# Antibody variants against a cobra phospholipase A2

The starting design is an antibody Fv with no reliably predicted position on its target, acidic phospholipase A2 5 from Naja sagittifera. All structures and binding effects described here are computed, and none comes from experiment.

Target sequence: NTYQFRNMIQCTVPSRSWWDFADYGCYCGCGSGTPVDDLDRCCQVHCNCYRQAGEISGCRPKFKTYTYECSGGTLTCKGDNNACAASSCDCDRLAAICFAGAPYNDNNYNIDLKARCN

Starting design: VH: QVQLVQSGAEVKKPGASVKVSCKAFGYRFTRHSTHWVRQAPGQGLEWVGWIYLLEDEPNYAQKFQGRVTMTRDTSISTAYMELSRLRSDDTAVYYCARSIWFFGAFSIWGQGTMVTVSS VL: DIQMTQSPSSVSASVGDRVTIACRASESIIDLINWYQQRPGKAPQLLIYAADGYYSGVPSRFSGSGSGTDFTLTINSLQPEDFATYYCQQAFSEVHTFGGGTKLEIK

Predicted starting complex, target first:
């Protein structure tokens, strides 16, 4: 779920507040348009991952509670997740890793979505 | 300022319907889930449900299935709860509440809407 | 739906006392329990989320603990403004449920 994703981000990007990723570019918070940078592309991939996981009957990735571990800098989805939980966890894991490798541009936080995300 | 402002009190007869609105201010409405919680006079809190996406099946508490409909209009940052076939035991204050993003911890609450069902 | 059993239903205590409120889930909710304070005539306010996460502005005398099925909220050194009803709530399931509440009365 979103609380678990927050904790994953804190694990992979301890130097930044989780809030910095909550309203970034066109896709961090999911939306449309051309991604504004590499971090926004991480979010676009994450949104598409959620859409695909949501095709599983009754699966709501934002809300699905899964099991995971962050230990020694390694983020792992555990084996006792069902199909929905496994997919949701993997979406969040890959995004948190992607965030760690992407430059953060303060000018792309809280942008005008209507003007810039067509 | 972050806040939720609800529609005014309602008095209804048994068998009628009520629709309560909840308008969000000071935050991006689509970045948080909105939930409905009610409280009968002198009683505890009771979660009613929420809707994640307008096209998806909503999540309602089992006791409200078939009588409650939750919708939202993102263009005006407003959530709605409609409860039909009202009974006297539906008399309660109805709260809307914002979660911490989509995690079901309710960080911001509306002022509440009193719905009284009496014959 | 996951049942949340909260105890005691009421407690009387004096300013300065330590009060413990218990909540039990009908199945494991890991640590996904939230705690709320509701003062008379007011909307509830979030105190603690996910067992031991403190919401902004919550006094340090409030603490949460537990995992699995058994959880507690502790108020150390009770203050006059703590006269309220306290609720637990599970966030593990997409269908959330509240405990029955604990009314804290000052002697």
């Amino acid at each position: 779920n979103t609380y678990q994703f927050r904790n994953m981000i804190q694990c992979t990007v301890p130097s930044r507040s989780w809030w910095d990723f909550a309203d970034y570019g066109c896709y961090c918070g999911c939306g449309s348009g051309t991604p504004v940078d590499d971090l926004d592309r991480c979010c676009q991939v994450h949104c598409n991952c959620y859409r695909q996981a949501g095709e599983i009957s009754g699966c709501r990735p934002k809300f699905k509670t899964y099991t995971y571990e962050c230990s020694g800098g390694t983020l792992t989805c555990k084996g006792d997740n069902n199909a929905c939980a496994a997919s949701s966890c993997d979406c969040d894991r890959l995004a948190a890793i992607c965030f760690a490798g992407a430059p953060y541009n303060d000018n792309n936080y809280n942008i005008d979505l209507k003007a810039r995300c067509n | 300022q972050v806040q939720l402002v609800q529609s005014g009190a309602e008095v209804k007869k048994p068998g009628a319907s009520v629709k309560v609105s909840c308008k969000a201010f000071g935050y991006r409405f689509t970045r948080h889930s909105t939930h409905w919680v009610r409280q009968a006079p002198g009683q505890g809190l009771e979660w009613v449900g929420w809707i994640y996406l307008l096209e998806d099946e909503p999540n309602y508490a089992q006791k409200f299935q078939g009588r409650v409909t939750m919708t939202r209009d993102t263009s005006i940052s407003t959530a709605y709860m409609e409860l039909s076939r009202l009974r006297s035991d539906d008399t309660a204050v109805y709260y809307c509440a914002r979660s911490i993003w989509f995690f079901g911890a309710f960080s911001i609450w509306g002022q509440g809407t009193m719905v009284t069902v009496s014959s | 739906d996951i049942q949340m059993t909260q105890s005691p239903s009421s407690v009387s205590a004096s300013v300065g006392d330590r009060v413990t409120i218990a909540c039990r889930a009908s199945e494991s909710i890991i640590d996904l329990i939230n705690w709320y304070q509701q003062r008379p005539g007011k909307a509830p306010q979030l105190l603690i989320y996910a067992a031991d996460g403190y919401y902004s502005g919550v006094p340090s005398r409030f603490s949460g603990s537990g995992s699995g099925t058994d959880f507690t909220l502790t108020i150390n050194s009770l203050q006059p403004e703590d006269f309220a009803t306290y609720y637990c709530q599970q966030a593990f399931s997409e269908v959330h449920t509240f405990g029955g509440g604990t009314k804290l009365e000052i002697k």

The prefixes H: and L: mark the antibody's heavy and light chains, and unprefixed residues belong to the target. Numbering runs sequentially along each chain and follows no antibody scheme. Each variant is built on and compared with the reference, the best design so far, and its edits are kept only if it becomes the new reference.

1. With H:R28F/L:E94W, predicted binding is probably reduced. Both edits exchange a charged side chain for an aromatic one, in CDR-H1 and CDR-L3 respectively. Neither this variant nor the start has a dependable placement, so contacts cannot explain the result. The starting design remains the reference.

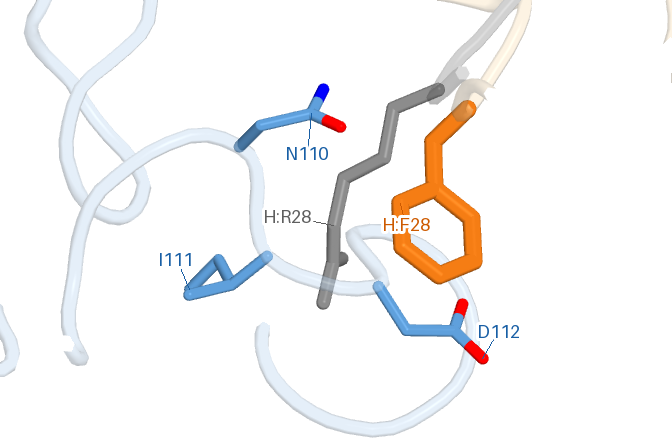
H:R28F near target N110, I111 and D112, with the old binder overlaid on the new pose, the old side chain gray, the new one orange and target residues blue. The close-ups each come from a single predicted structure, whose polar contacts are dashed; the text goes by what most predictions agree on, which may be fewer bonds.

2. L:L32G greatly improves predicted binding. The antibody now takes up a defined position, in which this CDR-L1 glycine only grazes Y3. Since glycine adds almost no contact, the benefit probably comes from removing bulk or freeing the loop's backbone. This variant becomes the reference.

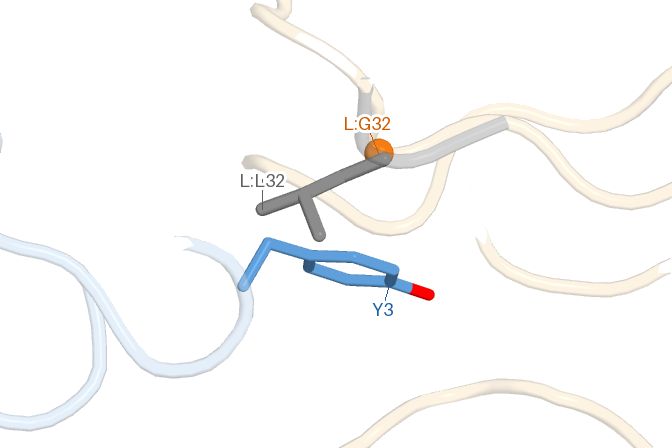
L:L32G beside target Y3, with the old binder overlaid on the new pose.

3. L:I33Y greatly reduces predicted binding. Neither side chain at this CDR-L1 position makes lasting contact with the target, yet the heavy chain loses packing against A22, D23 and G29. The larger ring may disturb the antibody's own structure and so shift distant parts of the interface.

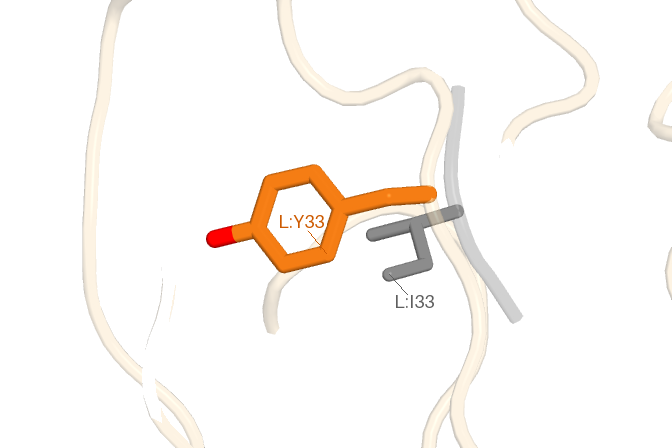
L:I33Y, with no target residue near enough to be drawn.

4. H:H32Y leaves predicted binding essentially unchanged. The CDR-H1 histidine only brushes D23, and tyrosine is similarly marginal against D23 and Y109. Changes elsewhere may cancel: H:L54 gains contact with C30, for example, as H:W101 loses it. The reference stays as it is.

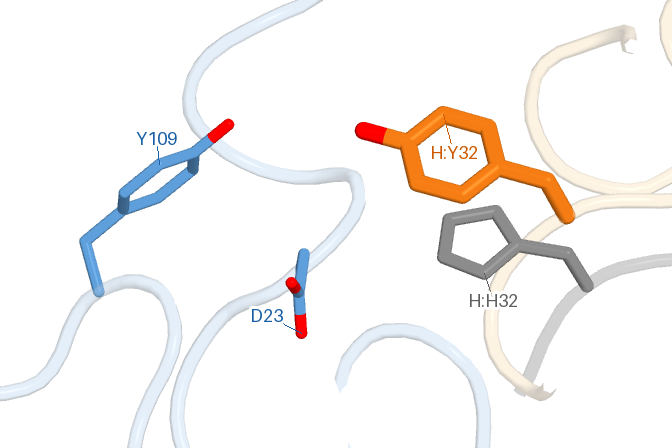
H:H32Y with target D23 and Y109.

5. For H:H32Y/L:A91D, predicted binding is slightly improved. In CDR-L3, aspartate keeps the alanine's packing against Y3 and adds a hydrogen bond to it, while H:Y32 still just brushes D23. Because H:H32Y alone is neutral, L:A91D is the likely source of the gain, perhaps tempered by lost hydrogen bonds from the H:F103 backbone to Y3 and from L:D31 to N7. Both edits enter the reference.

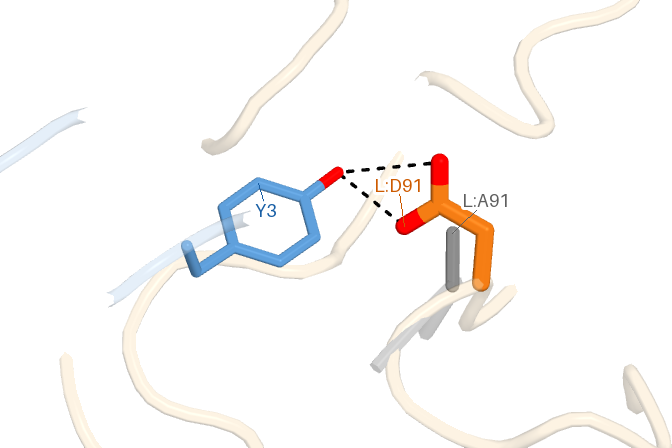
L:A91D beside target Y3.

6. After L:E94D, predicted binding is about the same. The shorter acid preserves both the salt bridge to R60 and the packing against R60 and F63, which suggests that exact length matters little here. The reference keeps glutamate.

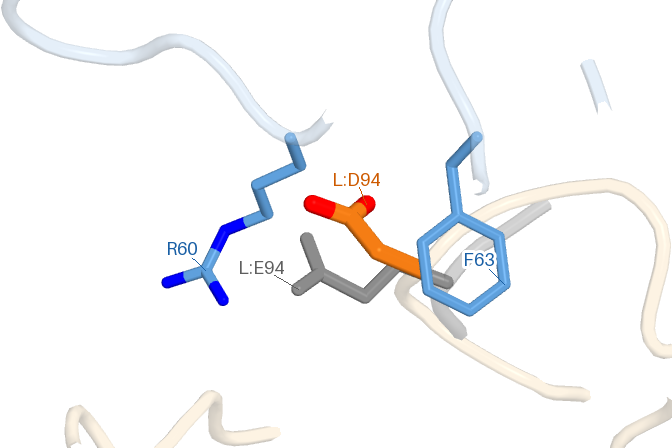
L:E94D with target R60 and F63.

7. H:I100T improves predicted binding. Isoleucine at this CDR-H3 position rests against W19, whereas threonine touches A22 as well, although H:F102 loses contact with T2. The smaller, still branched side chain may let the loop settle more closely against this helical part of the target. The edit is carried forward in the new reference.

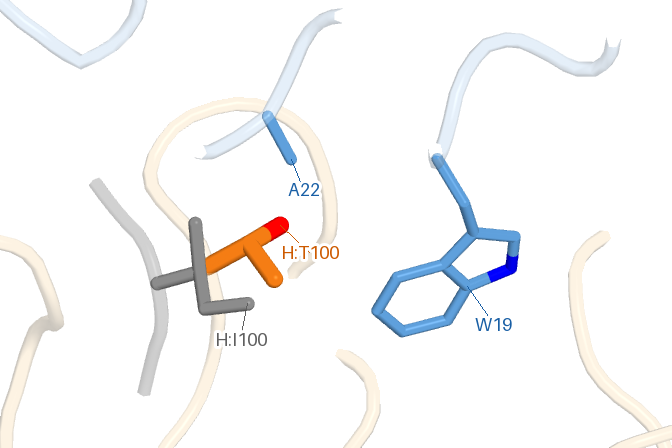
H:I100T with target W19 and A22.

8. H:R28G/L:D31L reduces predicted binding. Glycine gives up the arginine's hydrogen bond to the I111 backbone and its packing against D112 and L113, leaving a faint touch on L113. Leucine lies against Y3 and R6 but cannot replace the aspartate's salt bridge to R6. Either loss could be responsible.

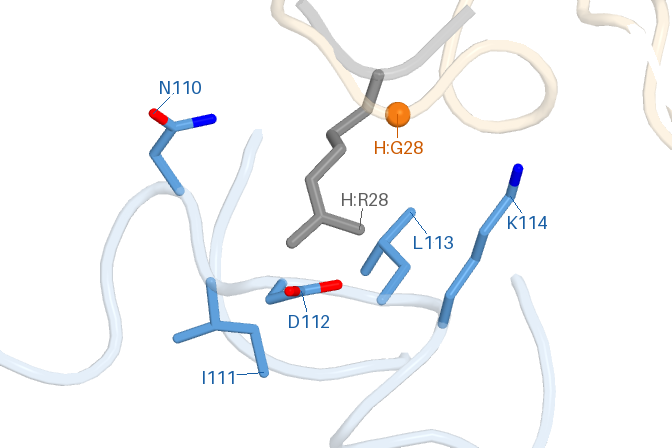
H:R28G beside the target stretch from N110 to K114.

9. With H:A105P, predicted binding is reduced. The CDR-H3 alanine has no persistent target contact, while proline reaches W18 and W19. At the same time, H:F102 loses W18 and H:F103 loses W19. Proline's constrained backbone may reshape the loop, buying its own contacts at the expense of more useful aromatic ones.

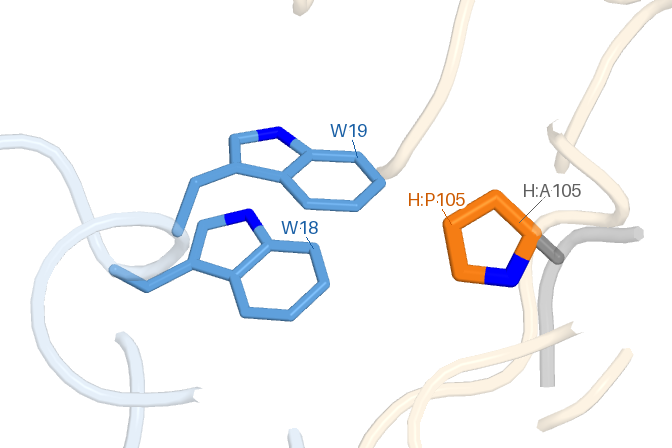
H:A105P with target W18 and W19.

10. H:G104S/L:E94D leaves predicted binding effectively unchanged. Neither glycine nor serine at the CDR-H3 position engages the target consistently, and aspartate again maintains the R60 salt bridge and the contact with F63. Both edits appear tolerated, but neither is kept.

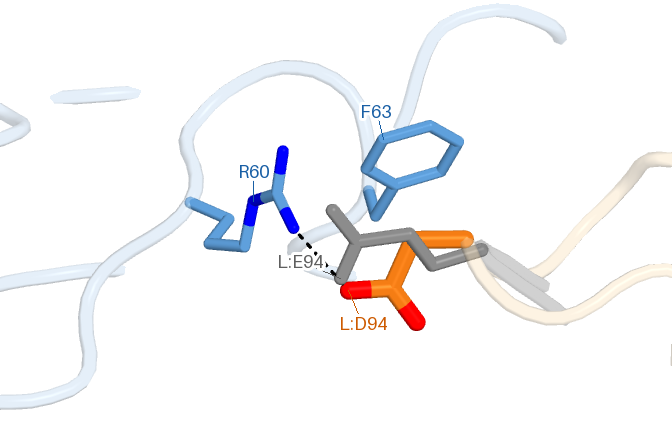
L:E94D in the paired variant, with target R60 and F63.

11. L:G32L restores the starting leucine, and predicted binding is greatly reduced. Leucine makes fuller contact with Y3 than glycine does, but H:R28 loses its hydrogen bond to I111, H:R31 its packing against D23, and H:W101 its backbone hydrogen bond to K62. Together with variant 2, this suggests that bulk here compromises the seating of the whole antibody.

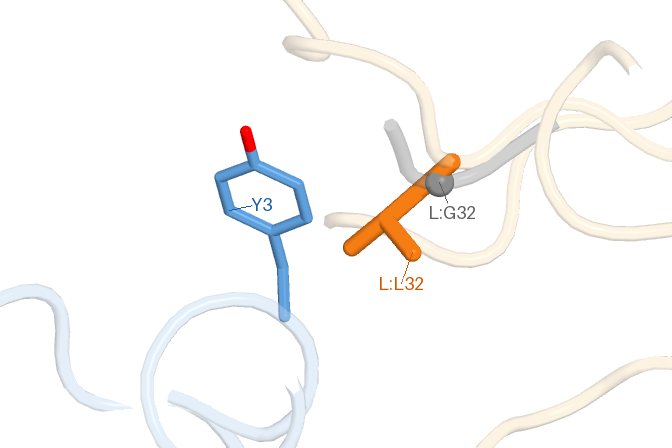
L:G32L beside target Y3.

12. For L:Y49W, predicted binding is slightly reduced. This framework tyrosine both packs against W19 and forms a hydrogen bond with it. Tryptophan keeps the packing but loses the bond, so the small cost plausibly reflects a missing hydroxyl on an otherwise suitable aromatic surface.

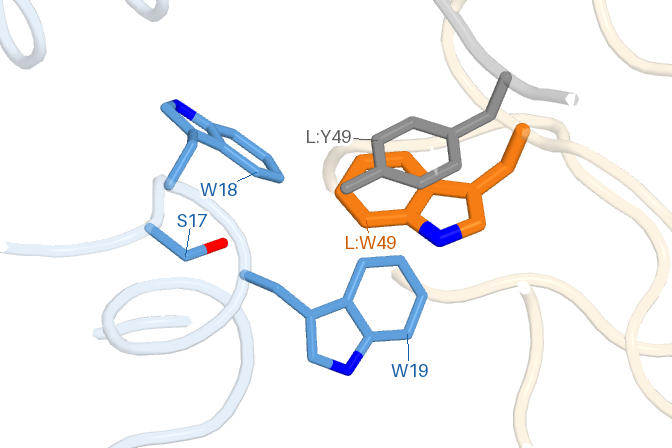
L:Y49W with target S17, W18 and W19.

13. H:R31Y reduces predicted binding. The CDR-H1 arginine forms a salt bridge with D23 and hydrogen bonds to the backbone of G25 and C28. Tyrosine retains packing against G29 and L113, touches G31 and bonds to the C26 backbone instead. A neutral ring seems a poor substitute for a positive group that can serve an acid and backbone carbonyls at once.

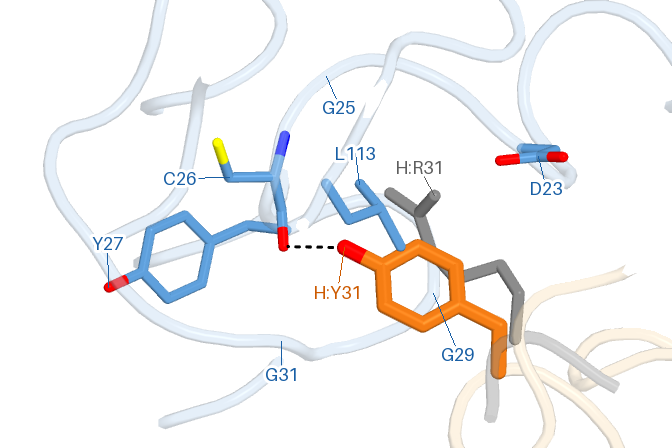
H:R31Y with target D23, G25, C26, Y27, G29, G31 and L113.

14. After L:Y49V, predicted binding is reduced. Valine still touches W19 but offers it no hydrogen bond, and H:F103 also loses contact with W19. The penalty exceeds that of tryptophan, suggesting that the tyrosine's ring and hydroxyl both contribute.

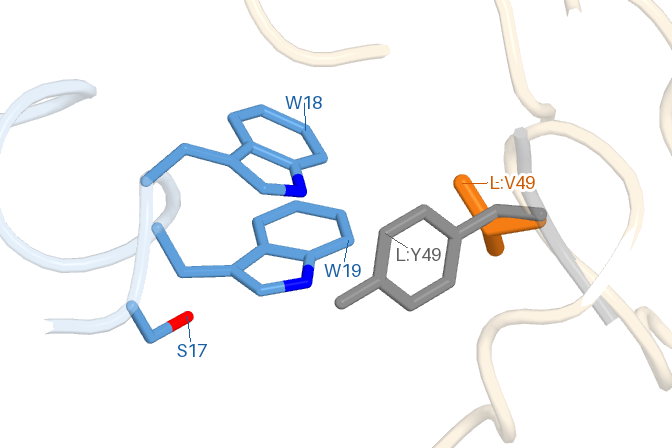
L:Y49V with target S17, W18 and W19.

15. L:F92Y reduces predicted binding. This CDR-L3 residue keeps its packing and backbone hydrogen bond with N1, and the added hydroxyl bonds to T65. Elsewhere, however, L:D31 loses its salt bridge to R6 and H:F103 parts from W19. Those losses may outweigh the new bond.

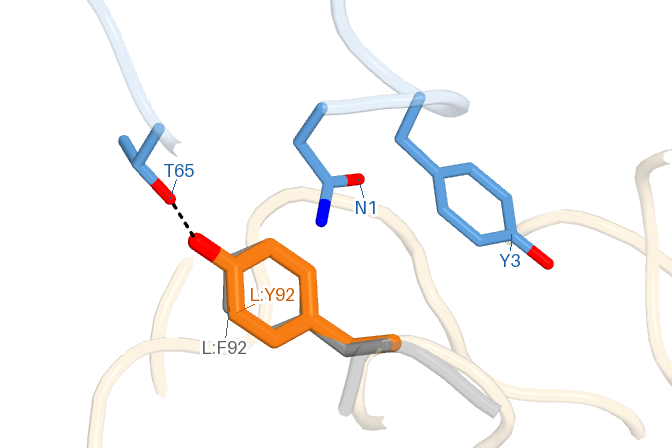
L:F92Y with target N1, Y3 and T65.

16. With H:F103N, predicted binding is greatly reduced. The CDR-H3 phenylalanine lies against R6, W18 and W19. Asparagine gives up that packing, touching Y3 and forming hydrogen bonds with T2 and R6 instead. These polar contacts apparently cannot make up for a large nonpolar ring against the target's tryptophans.

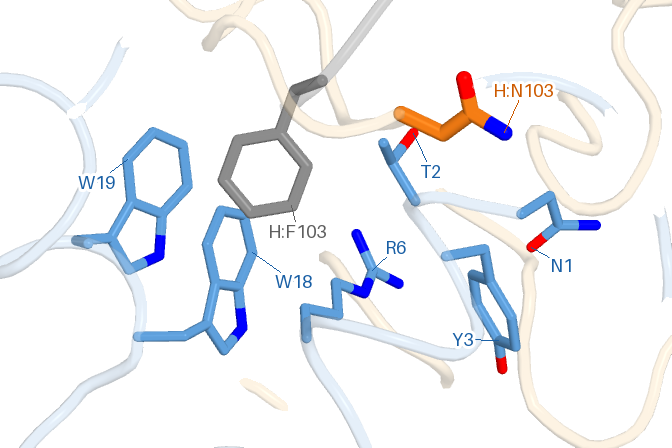
H:F103N with target N1, T2, Y3, R6, W18 and W19.

17. H:E55W/H:F103V reduces predicted binding. In CDR-H2, tryptophan trades the glutamate's salt bridge to R60 for packing against Y50, R51 and P61. Valine keeps the phenylalanine's contact with W19 but loses R6 and W18. The result fits a preference for H:F103, although the effects of the two edits cannot be separated.

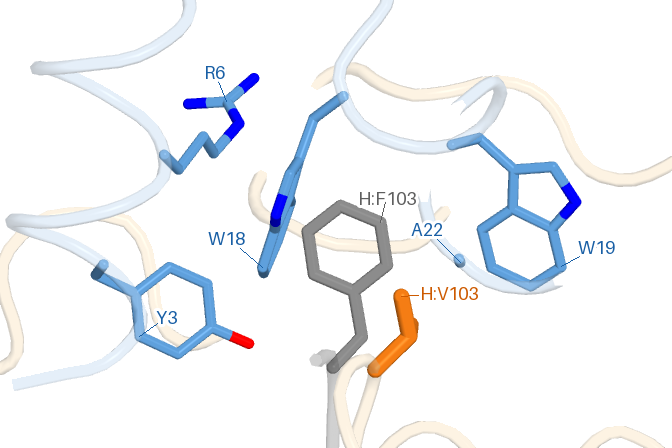
H:F103V with target Y3, R6, W18, W19 and A22.

18. For L:E94T, predicted binding is greatly reduced. Threonine still lies against R60 and F63, but the salt bridge disappears, and a new hydrogen bond from H:N59 to R60 does not appear to compensate. Since aspartate is tolerated here, negative charge is probably the property that matters.

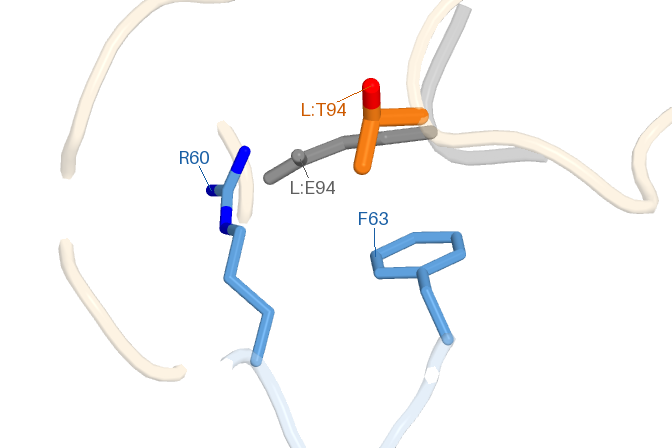
L:E94T with target R60 and F63.

The best design overall is variant 7, which carries H:H32Y/H:I100T/L:L32G/L:A91D. Its predicted binding is greatly improved over the start, and its interface is modelled with confidence.

Final design: VH: QVQLVQSGAEVKKPGASVKVSCKAFGYRFTRYSTHWVRQAPGQGLEWVGWIYLLEDEPNYAQKFQGRVTMTRDTSISTAYMELSRLRSDDTAVYYCARSTWFFGAFSIWGQGTMVTVSS VL: DIQMTQSPSSVSASVGDRVTIACRASESIIDGINWYQQRPGKAPQLLIYAADGYYSGVPSRFSGSGSGTDFTLTINSLQPEDFATYYCQQDFSEVHTFGGGTKLEIK

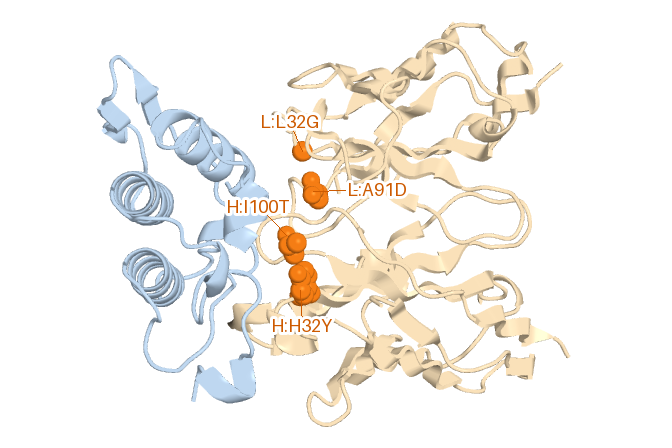
The whole final complex, with the target pale blue, the binder pale orange and side chains that differ from the start as orange spheres.

The predictions favor a binder that brings aromatic side chains to the target's nonpolar surface. In CDR-H3, H:F103 covers R6, W18 and W19, supported by the ring and hydroxyl of L:Y49 at W19. H:F102 meets F5, W18, F21 and A22, and H:W101 meets G29, Y50 and K62, though no edit tests these two directly. Smaller residues are preferred at H:T100, against W19 and A22, and especially at L:G32, beside Y3.

Around this center, the predictions favor matched charges and hydrogen bonds: an acid of either length at L:E94 for R60, arginine at H:R31 for D23 and the nearby loop backbone, and probably aspartate at L:D91 for Y3. The contacts of H:R28 with I111, L:D31 with R6 and H:E55 with R60 also look worth keeping, although the evidence comes only from paired edits.

The predictions disfavor leucine in place of L:G32, tyrosine in place of L:I33 or L:F92, proline in place of H:A105, and the loss of the aromatic contacts at W19 or the salt bridges around them. A new contact at an edited position seems to offer little when the established contacts elsewhere do not survive it.